# Side-chain replacements in a minibinder against a clostridial 4'-phosphopantetheinyl transferase domain

The target was a 4'-phosphopantetheinyl transferase domain-containing protein from Clostridia, possibly a single domain of it: MIYTCTLKIQTYEIHSNISHLLGQKLLTYALQEEKSIKYRDEPLTLNPWGKPSLKNHPNIHFNISHSFNCIACVISDTYAVGIDVEKIRIFNPYAAKKVCTTEEIKKIYSSSNPDRVFFKFWTLKESYIKAIGKGLSHPMKDINFEIYPDGQILSNLSECRFHLIEDTNEFITAVCYLNI

The starting design was a 94-residue minibinder: MTDAERREAYERYLRRLQRRAARRGMSPRQVRMAAVALLFDRAKVNRSGPGGAVRYKDLDPGQEGIDDLSDDELDAALDEVEDFAAKFGFDDDN

Folding the sequences together gives this model.
């Protein structure tokens, strides 16, 4: 299950400590709703790369992301999960060169909305990296996505399923479900 | 509610929370954390499943009337920020 929340406040109010607190609050709400787990009372374990898990519920996978005034989390009892949310803004061309494949770069610059297309690719790649939970062990250029007009997403990652959430003009959210 | 009205309600609320936090010796940043935490408690949360398009729904209209929060609700938000700081630490703004 995917949970999202957009607060109606000024973005200058959102500092790193606030974003972290809000992520924890959304996860607390989601775990109560989906699993009747009181997250506050649950001990955490960190993997070697710092990805948290529930010590007493190892089959419950979760991930959190925030961007500006938007918070997102995902919960699964079947798949390892990653989620990334980004506010659509003017993208950094040097980041695109570092992260995107040649074909993805062509799609970005041929689009009527290059910033939106960049953040589709960026969030998809970040969602995978977060799902595997091994930090920067995978070069993002080795990940290739094709996004079709009907919303289908193909990748060179056969062990994954991906979803894009484009319910607003302001944010792109990507979710990765990884077979484990 | 307009963006200006929302901003005014938020600022009244922030001042009220500041007055209560002053007795605890809390920093202005901790007060802002508590203020945003209370906004979250009244915000709408969207829920969706895997594999499909997500529709944004207004699940909770509770962001209206934010300046009607009780003193107990304000104190609970201040407690939550203190509990968060104890669990995760509290950094200066970076």
């Amino acid at each position: 299950m995917i949970y999202t929340c957009t607060l109606k406040i000024q973005t200058y109010e959102i500092h790193s400590n606030i974003s972290h607190l809000l992520g924890q609050k959304l996860l607390t709400y989601a775990l109560q709703e989906e699993k009747s787990i009181k997250y506050r009372d649950e001990p955490l374990t960190l993997n070697p790369w710092g990805k948290p898990s529930l010590k007493n519920h190892p089959n419950i996978h979760f991930n959190i992301s925030h961007s500006f005034n938007c918070i997102a989390c995902v919960i699964s009892d079947t798949y390892a999960v990653g989620i990334d949310v980004e506010k659509i803004r003017i993208f950094n061309p040097y980041a695109a060169k570092k992260v995107c494949t040649t074909e993805e770069i062509k799609k970005i610059y041929s689009s009527s909305n290059p910033d939106r297309v960049f953040f589709k690719f960026w969030t998809l790649k970040e969602s995978y990296i977060k799902a595997i939970g091994k930090g920067l062990s995978h070069p993002m250029k080795d990940i290739n996505f094709e996004i079709y007009p009907d919303g289908q997403i193909l990748s060179n990652l056969s062990e994954c399923r991906f979803h894009l959430i484009e319910d607003t003009n302001e944010f792109i959210t990507a979710v990765c479900y990884l077979n484990i | 509610m307009t963006d200006a009205e929302r901003r005014e309600a938020y600022e009244r609320y922030l001042r009220r929370l500041q007055r209560r936090a002053a007795r605890r010796g809390m920093s202005p940043r901790q007060v802002r954390m508590a203020a945003v935490a209370l906004l979250f408690d009244r915000a709408k949360v969207n829920r969706s499943g895997p594999g499909g398009a997500v529709r944004y729904k207004d699940l909770d209209p509770g962001q209206e009337g934010i300046d009607d929060l009780s003193d107990d609700e304000l104190d609970a938000a201040l407690d939550e920020v203190e509990d968060f700081a104890a669990k995760f630490g509290f950094d200066d703004d970076n």

The site comprised the target's N-terminal strand, Met1 to Leu7, and a neighboring helix bearing Ile18, Leu21, Leu22, Lys25, Leu26 and Tyr29. Initially, the binder's second and third helices lay against that helix, while Asn46 in its first strand made a backbone hydrogen bond with target Thr4.

Binding was never measured; every structure and outcome here was computed. A script chose the replacements, and each mutant was built on the best design so far and compared with it.

## 1. Y10R+D41Q

Y10R+D41Q reduced predicted binding and was set aside. Binder Tyr10 had no stable contact, whereas Arg10 hydrogen-bonded to the backbone of target Glu13. Neutral Gln41 gave up the salt bridge from binder Asp41 to target Lys25, and the binder moved, taking its Phe40 away from target Leu22. Either replacement could have been responsible.

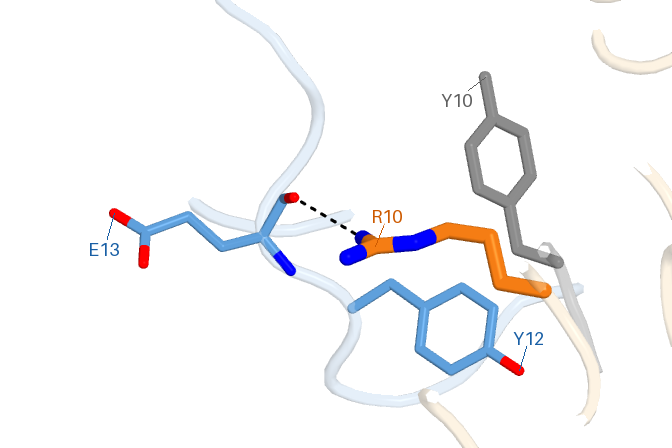
Y10R near target Tyr12 and Glu13 (blue), with the old side chain gray, the new one orange and the old binder overlaid on the new pose. Here and below, any dashes link polar atoms that lie close in one sampled model; only those that persist from model to model count as bonds in the text.

## 2. R32E+K57F

R32E+K57F was far more likely to bind, by the model, and became the best design so far. Binder Arg32 had only grazed target Glu13; Glu32 hydrogen-bonded to target Gln10 and rested against Ile18. Binder Lys57 had been unengaged, but Phe57 settled among target Tyr3, Cys5, Leu26 and Tyr29, its backbone pairing with Thr4 and Thr6.

The pose changed, and the binder's second strand displaced its first along the target's strand. A hydrophobic side chain plausibly anchored this arrangement where a charge would be costly to bury, though this mutant alone could not apportion the credit.

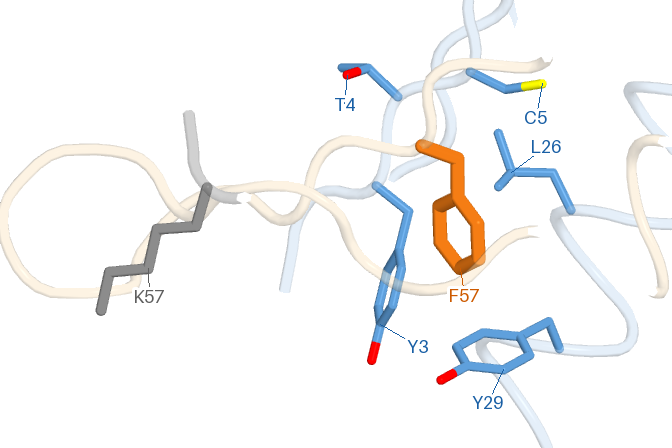
K57F with target Tyr3, Thr4, Cys5, Leu26 and Tyr29, the old binder overlaid on the new pose.

## 3. R29E+F57K

R29E+F57K was computed to be highly unfavorable. Binder position 29 exchanged contact with target His15 for a hydrogen bond to Asn17. Binder Lys57 lost both the packing and the backbone pairing of phenylalanine, and binder Asn46 returned to target Thr4. Since the binder still had Glu32, that residue apparently could not hold the new arrangement by itself.

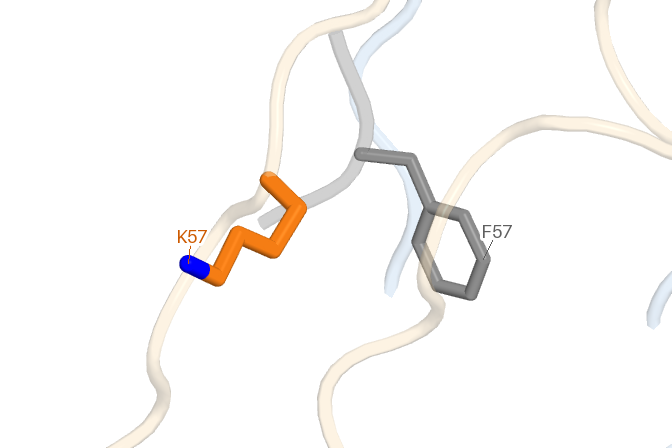
F57K, the old binder overlaid on the new pose, with no target residue near enough to draw.

## 4. L59Q+D93Y

Predicted binding was greatly reduced by L59Q+D93Y. Binder Leu59 had nestled against target Cys5, Thr6, Leu7 and Leu22 while pairing with the backbone of Thr6 and Lys8. Gln59 merely brushed target Lys8 in an altered pose. Binder Tyr93 lost only aspartate's glancing contact with target His15, so the likelier cause was a polar amide at a hydrophobic position.

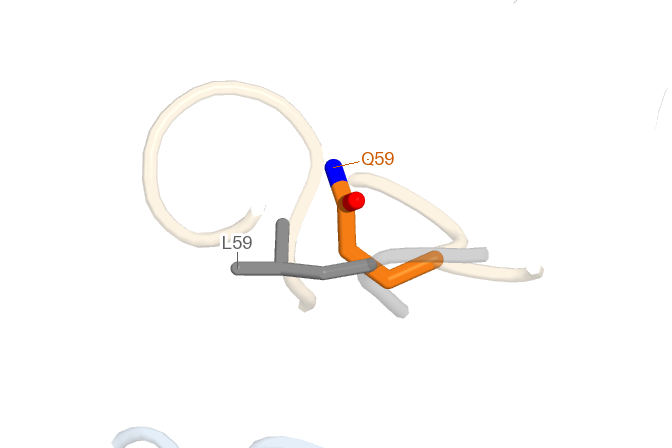
L59Q, the old binder overlaid on the new pose, with no target residue in drawing range.

## 5. L59F+D91E

The L59F+D91E mutant was less likely to bind, by the model. Binder Phe59 kept leucine's partners, and binder Glu91 retained the backbone hydrogen bond to target Asn17 while adding a bond to Ser16. Elsewhere, binder Tyr56 left target Thr4. These contacts did not readily explain the decline, although the ring may have been too bulky.

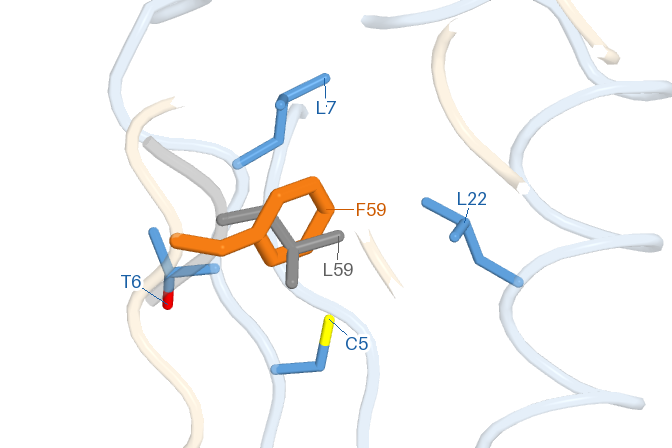
L59F with target Cys5, Thr6, Leu7 and Leu22.

## 6. R29E+F88D

R29E+F88D left predicted binding about unchanged. Where binder Arg29 had leaned on target His15, Glu29 hydrogen-bonded to both His15 and Asn17. Binder Asp88 lost the contacts that phenylalanine had made with target His20 and Gln24. Either both changes mattered little or they offset each other.

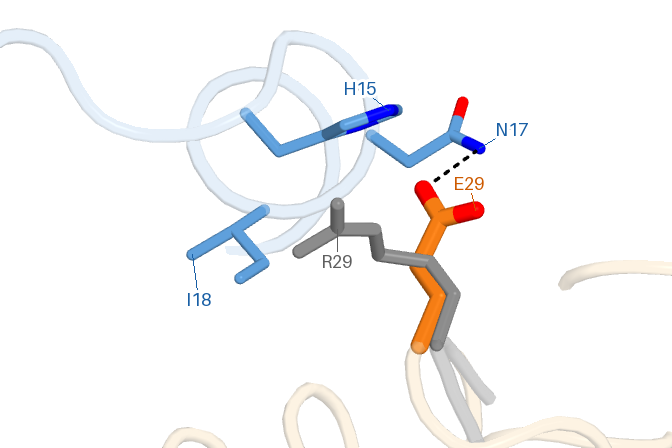
R29E with target His15, Asn17 and Ile18.

## 7. V36A+F40V

V36A+F40V was computed to be unfavorable. In the binder's second helix, Val36 had touched target Leu7, Ile18 and Leu22, but alanine reached only Leu22. Binder Phe40 had spanned target Cys5, Leu22, Lys25, Leu26 and Tyr29, but valine reached only Lys25. Both new side chains were nonpolar, suggesting that this surface also called for enough bulk to cover it.

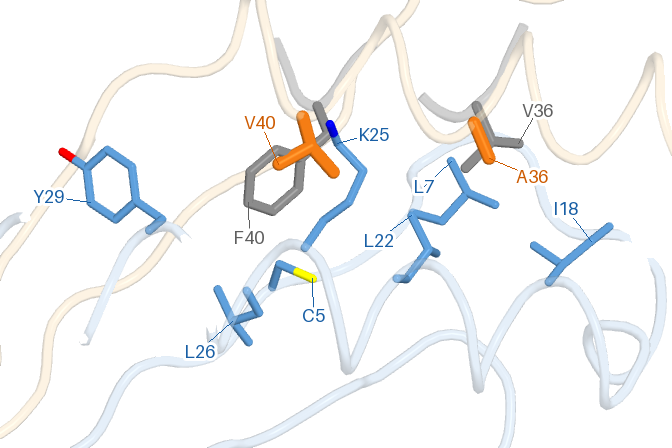
V36A+F40V with target Cys5, Leu7, Ile18, Leu22, Lys25, Leu26 and Tyr29.

## 8. P61M+F88N

With P61M+F88N, the design was about as likely to bind as before, by the model. Binder Met61 lay against target Ile9, as proline had. Binder Asn88 kept contact with target His20 but not Gln24. Together with mutant 6, this suggested that the ring at binder position 88 was dispensable.

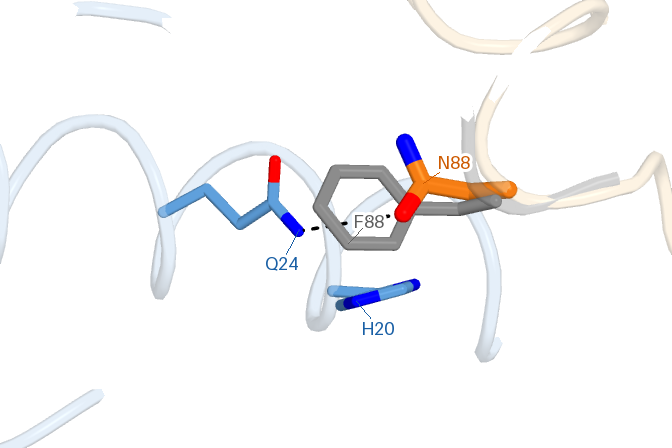
F88N with target His20 and Gln24.

## 9. R29E+G49P

R29E+G49P was computed to be roughly neutral. Binder Glu29 again added hydrogen bonds to target His15 and Asn17, while Pro49, in a binder loop, lost glycine's faint contact with target Asp167. The new bonds may have gained little because exposed polar groups can bond just as well to water.

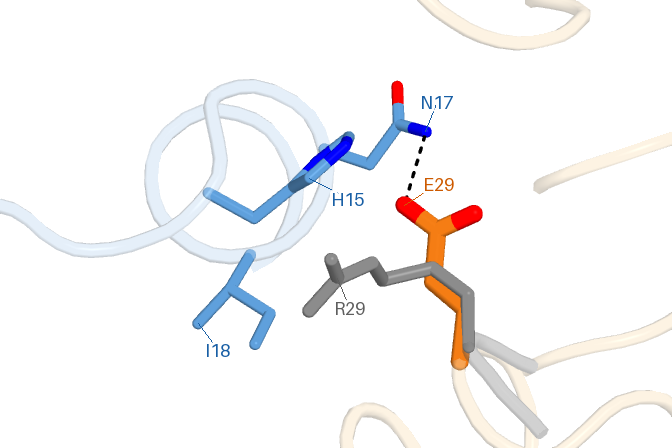
R29E beside target His15, Asn17 and Ile18.

## 10. R29E+F57S

R29E+F57S sharply reduced predicted binding. Binder position 29 switched from target His15 to Asn17. Binder Ser57 only skimmed target Cys5 and Thr6, losing phenylalanine's packing and backbone bonds, and the pose shifted so that binder Ala53 and Arg55 no longer paired with target Ile2. Serine is uncharged, so avoiding a charge at binder position 57 seemed insufficient without hydrophobic bulk.

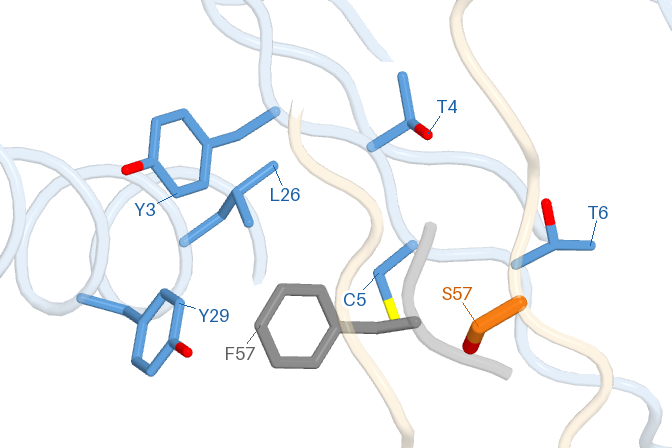
F57S with target Tyr3, Thr4, Cys5, Thr6, Leu26 and Tyr29.

## 11. R6K+D41A

Predicted binding was essentially unchanged by R6K+D41A. Binder Lys6, like arginine, hardly reached target Ile9. Binder Ala41 lost the salt bridge to target Lys25, while binder Lys87 gained contacts with the target's Arg40 and Asp41. The bridge appeared expendable here, a reason not to blame its loss alone for mutant 1.

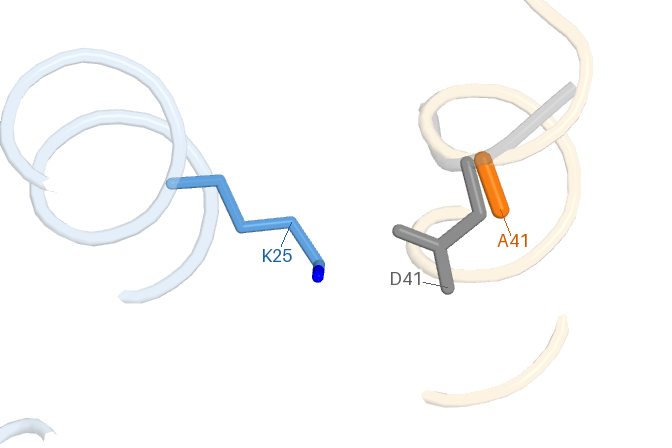
D41A with target Lys25.

## 12. D58E+D93H

D58E+D93H was computed to be about neutral. Binder Glu58 preserved aspartate's negative charge and its contact with target Lys8, and binder His93 gave up only a marginal contact with target His15. Little changed at the interface, consistent with the outcome.

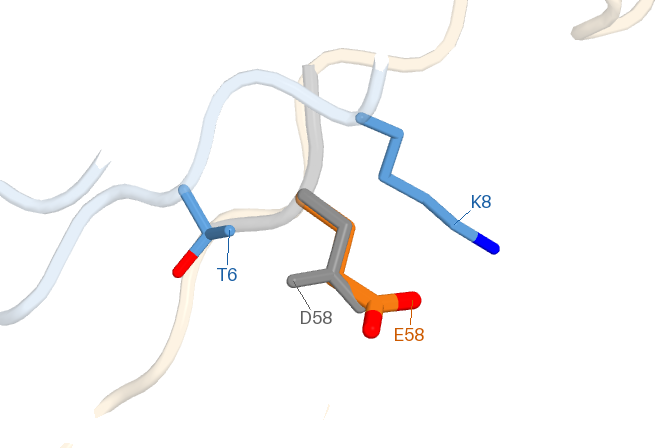
D58E with target Thr6 and Lys8.

## 13. L59I+F90S

The L59I+F90S mutant was about equally likely to bind, by the model. Binder Ile59 retained leucine's backbone pairing and its packing against target Cys5, Leu7 and Leu22, though not against Thr6. Binder Ser90 lost phenylalanine's contact with target Asn17. Set beside glutamine and phenylalanine, isoleucine suggested that binder position 59 suited a medium-sized aliphatic side chain.

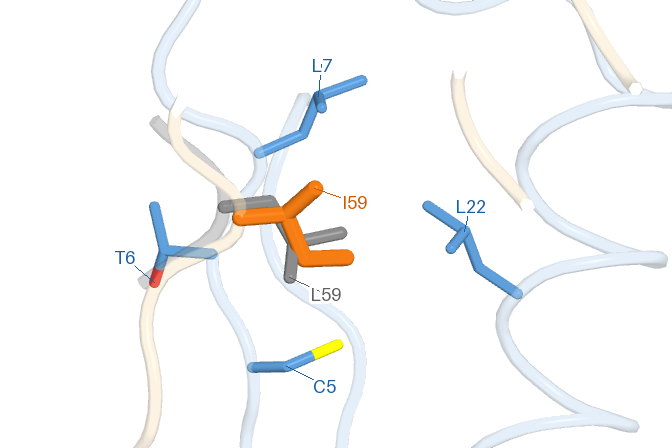
L59I with target Cys5, Thr6, Leu7 and Leu22.

## 14. Y10F+F57E

Y10F+F57E made the design far less likely to bind, by the model. Binder Phe10 lost tyrosine's contact with target Ile9. Binder Glu57 kept none of phenylalanine's interactions, and the binder shifted. The cost of burying a carboxylate beside target Leu26 and Tyr29 was the probable cause, in line with the other polar residues tried there.

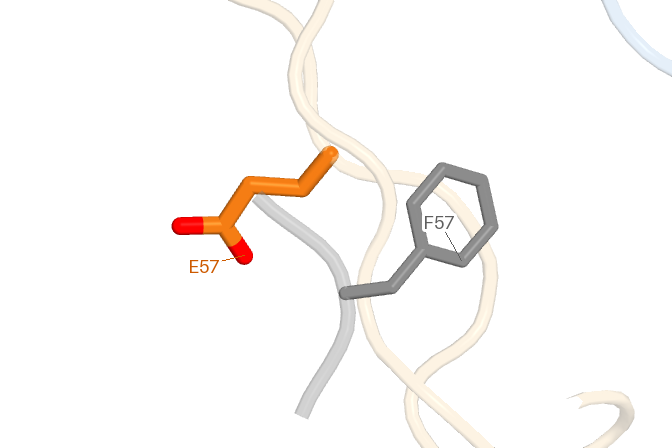
F57E, the old binder overlaid on the new pose, with no target residue close enough to show.

## 15. Y13L+F57L

Y13L+F57L improved predicted binding and became the best design so far, with Glu32 carried along in the binder. Neither tyrosine nor leucine at binder position 13 had a lasting target contact. Binder Leu57 kept the backbone bonds to target Thr4 and Thr6 and the packing against Cys5 and Tyr29, but no longer reached Tyr3 or Leu26. Binder Val45 gained contact with target Tyr29.

The contacts did not clearly account for the gain. Leucine may have fitted more comfortably, or Leu13 may have acted within the binder's own fold.

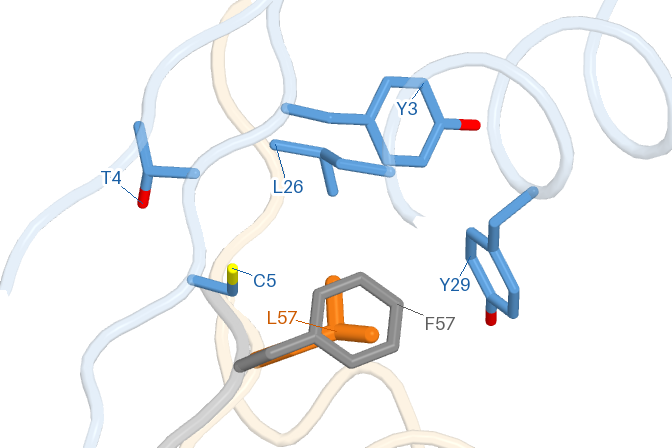
F57L with target Tyr3, Thr4, Cys5, Leu26 and Tyr29.

## 16. R29E+L57D

R29E+L57D was computed to be strongly unfavorable. Binder Glu29 hydrogen-bonded to target His15, as Arg29 now did, and also to Asn17. Binder Asp57 lost all of leucine's contacts, and the pose changed, with binder Asn46 again pairing with target Thr4. Because R29E had been tolerated in mutants 6 and 9, losing the hydrophobic anchor was the likelier explanation.

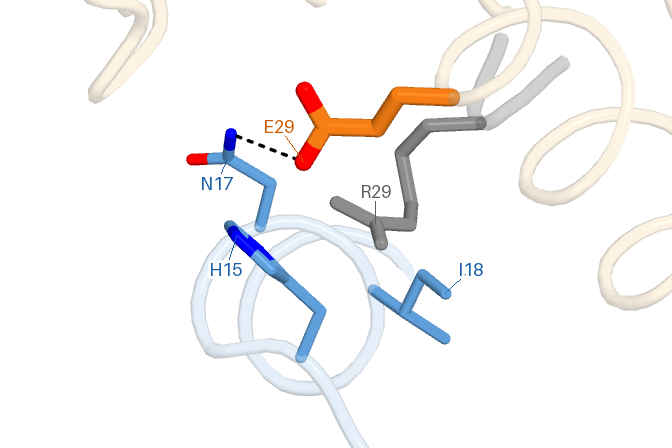
R29E near target His15, Asn17 and Ile18.

## 17. R47V+R55S

After R47V+R55S, predicted binding was largely unchanged. Binder Val47 lost arginine's salt bridge to target Asp167. Binder Ser55 lost the salt bridge to target Glu34, the hydrogen bond to Tyr3 and the contact with Met1, yet still touched Tyr3 and paired with Ile2 and Thr4. At binder position 55, the backbone seemed to matter more than the side chain.

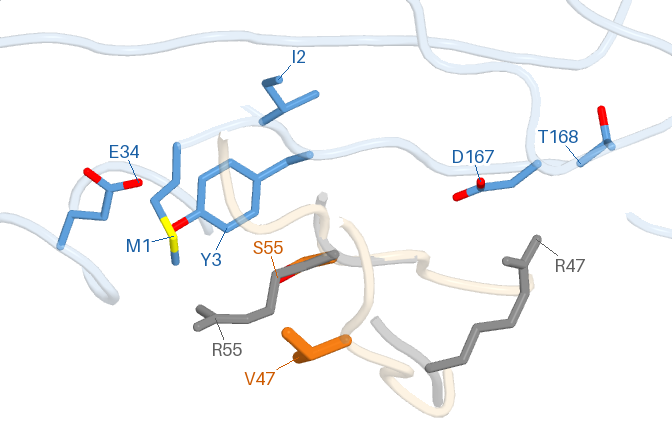
R47V+R55S with target Met1, Ile2, Tyr3, Glu34, Asp167 and Thr168.

## 18. R29S+A53L

R29S+A53L was computed to be close to neutral and was not kept. Binder Ser29 lost arginine's hydrogen bond and packing with target His15. Binder Leu53 kept alanine's backbone bond to target Ile2 and added contact with His163. Both positions appeared tolerant, although a loss and a gain could have cancelled.

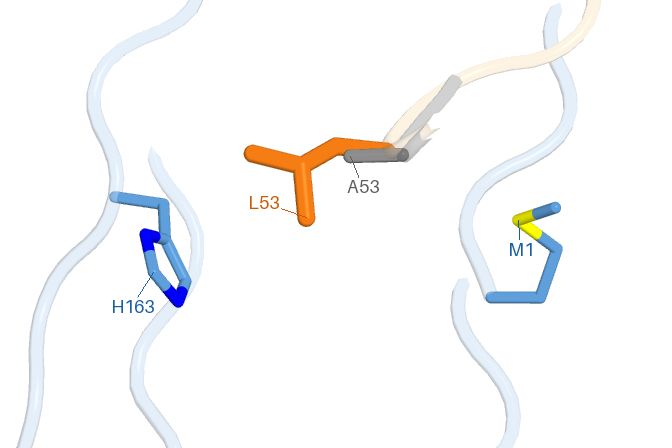
A53L with target Met1 and His163.

## The final design

The best design overall was mutant 15: MTDAERREAYERLLRRLQRRAARRGMSPRQVEMAAVALLFDRAKVNRSGPGGAVRYLDLDPGQEGIDDLSDDELDAALDEVEDFAAKFGFDDDN

It differed from the start by Y13L+R32E+K57L. By the model, it was far more likely to bind than the starting design, and its interface was predicted with confidence.

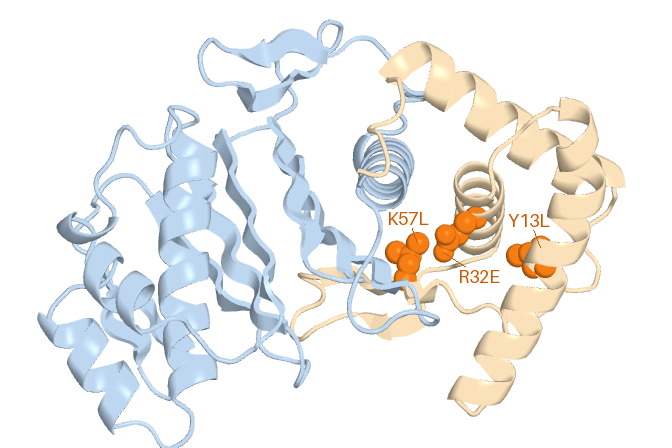
The final complex, with the target pale blue, the binder pale orange and the side chains that differ from the start as orange spheres.

## What this target wants from a binder

The predictions favored a binder strand paired with the target's backbone from Ile2 to Lys8, with hydrophobic side chains at binder positions 57 and 59. Position 57, facing target Cys5 and Tyr29, took leucine or phenylalanine, with leucine in the best design. Position 59, facing target Cys5, Leu7 and Leu22, took leucine or isoleucine. Alongside them, binder Val36 and Phe40 covered the nonpolar surface between the target's strand and helix.

Mutants that removed salt bridges at binder positions 41, 47 and 55, or rings at 88 and 90, could leave predicted binding unchanged, and extra hydrogen bonds from position 29 brought no evident gain. Since replacements came in pairs, these assignments remained inferences. The predictions argued against shrinking binder positions 36 and 40 together, tentatively against a ring at 59, and most strongly against polar or charged side chains at 57 and polar glutamine at 59.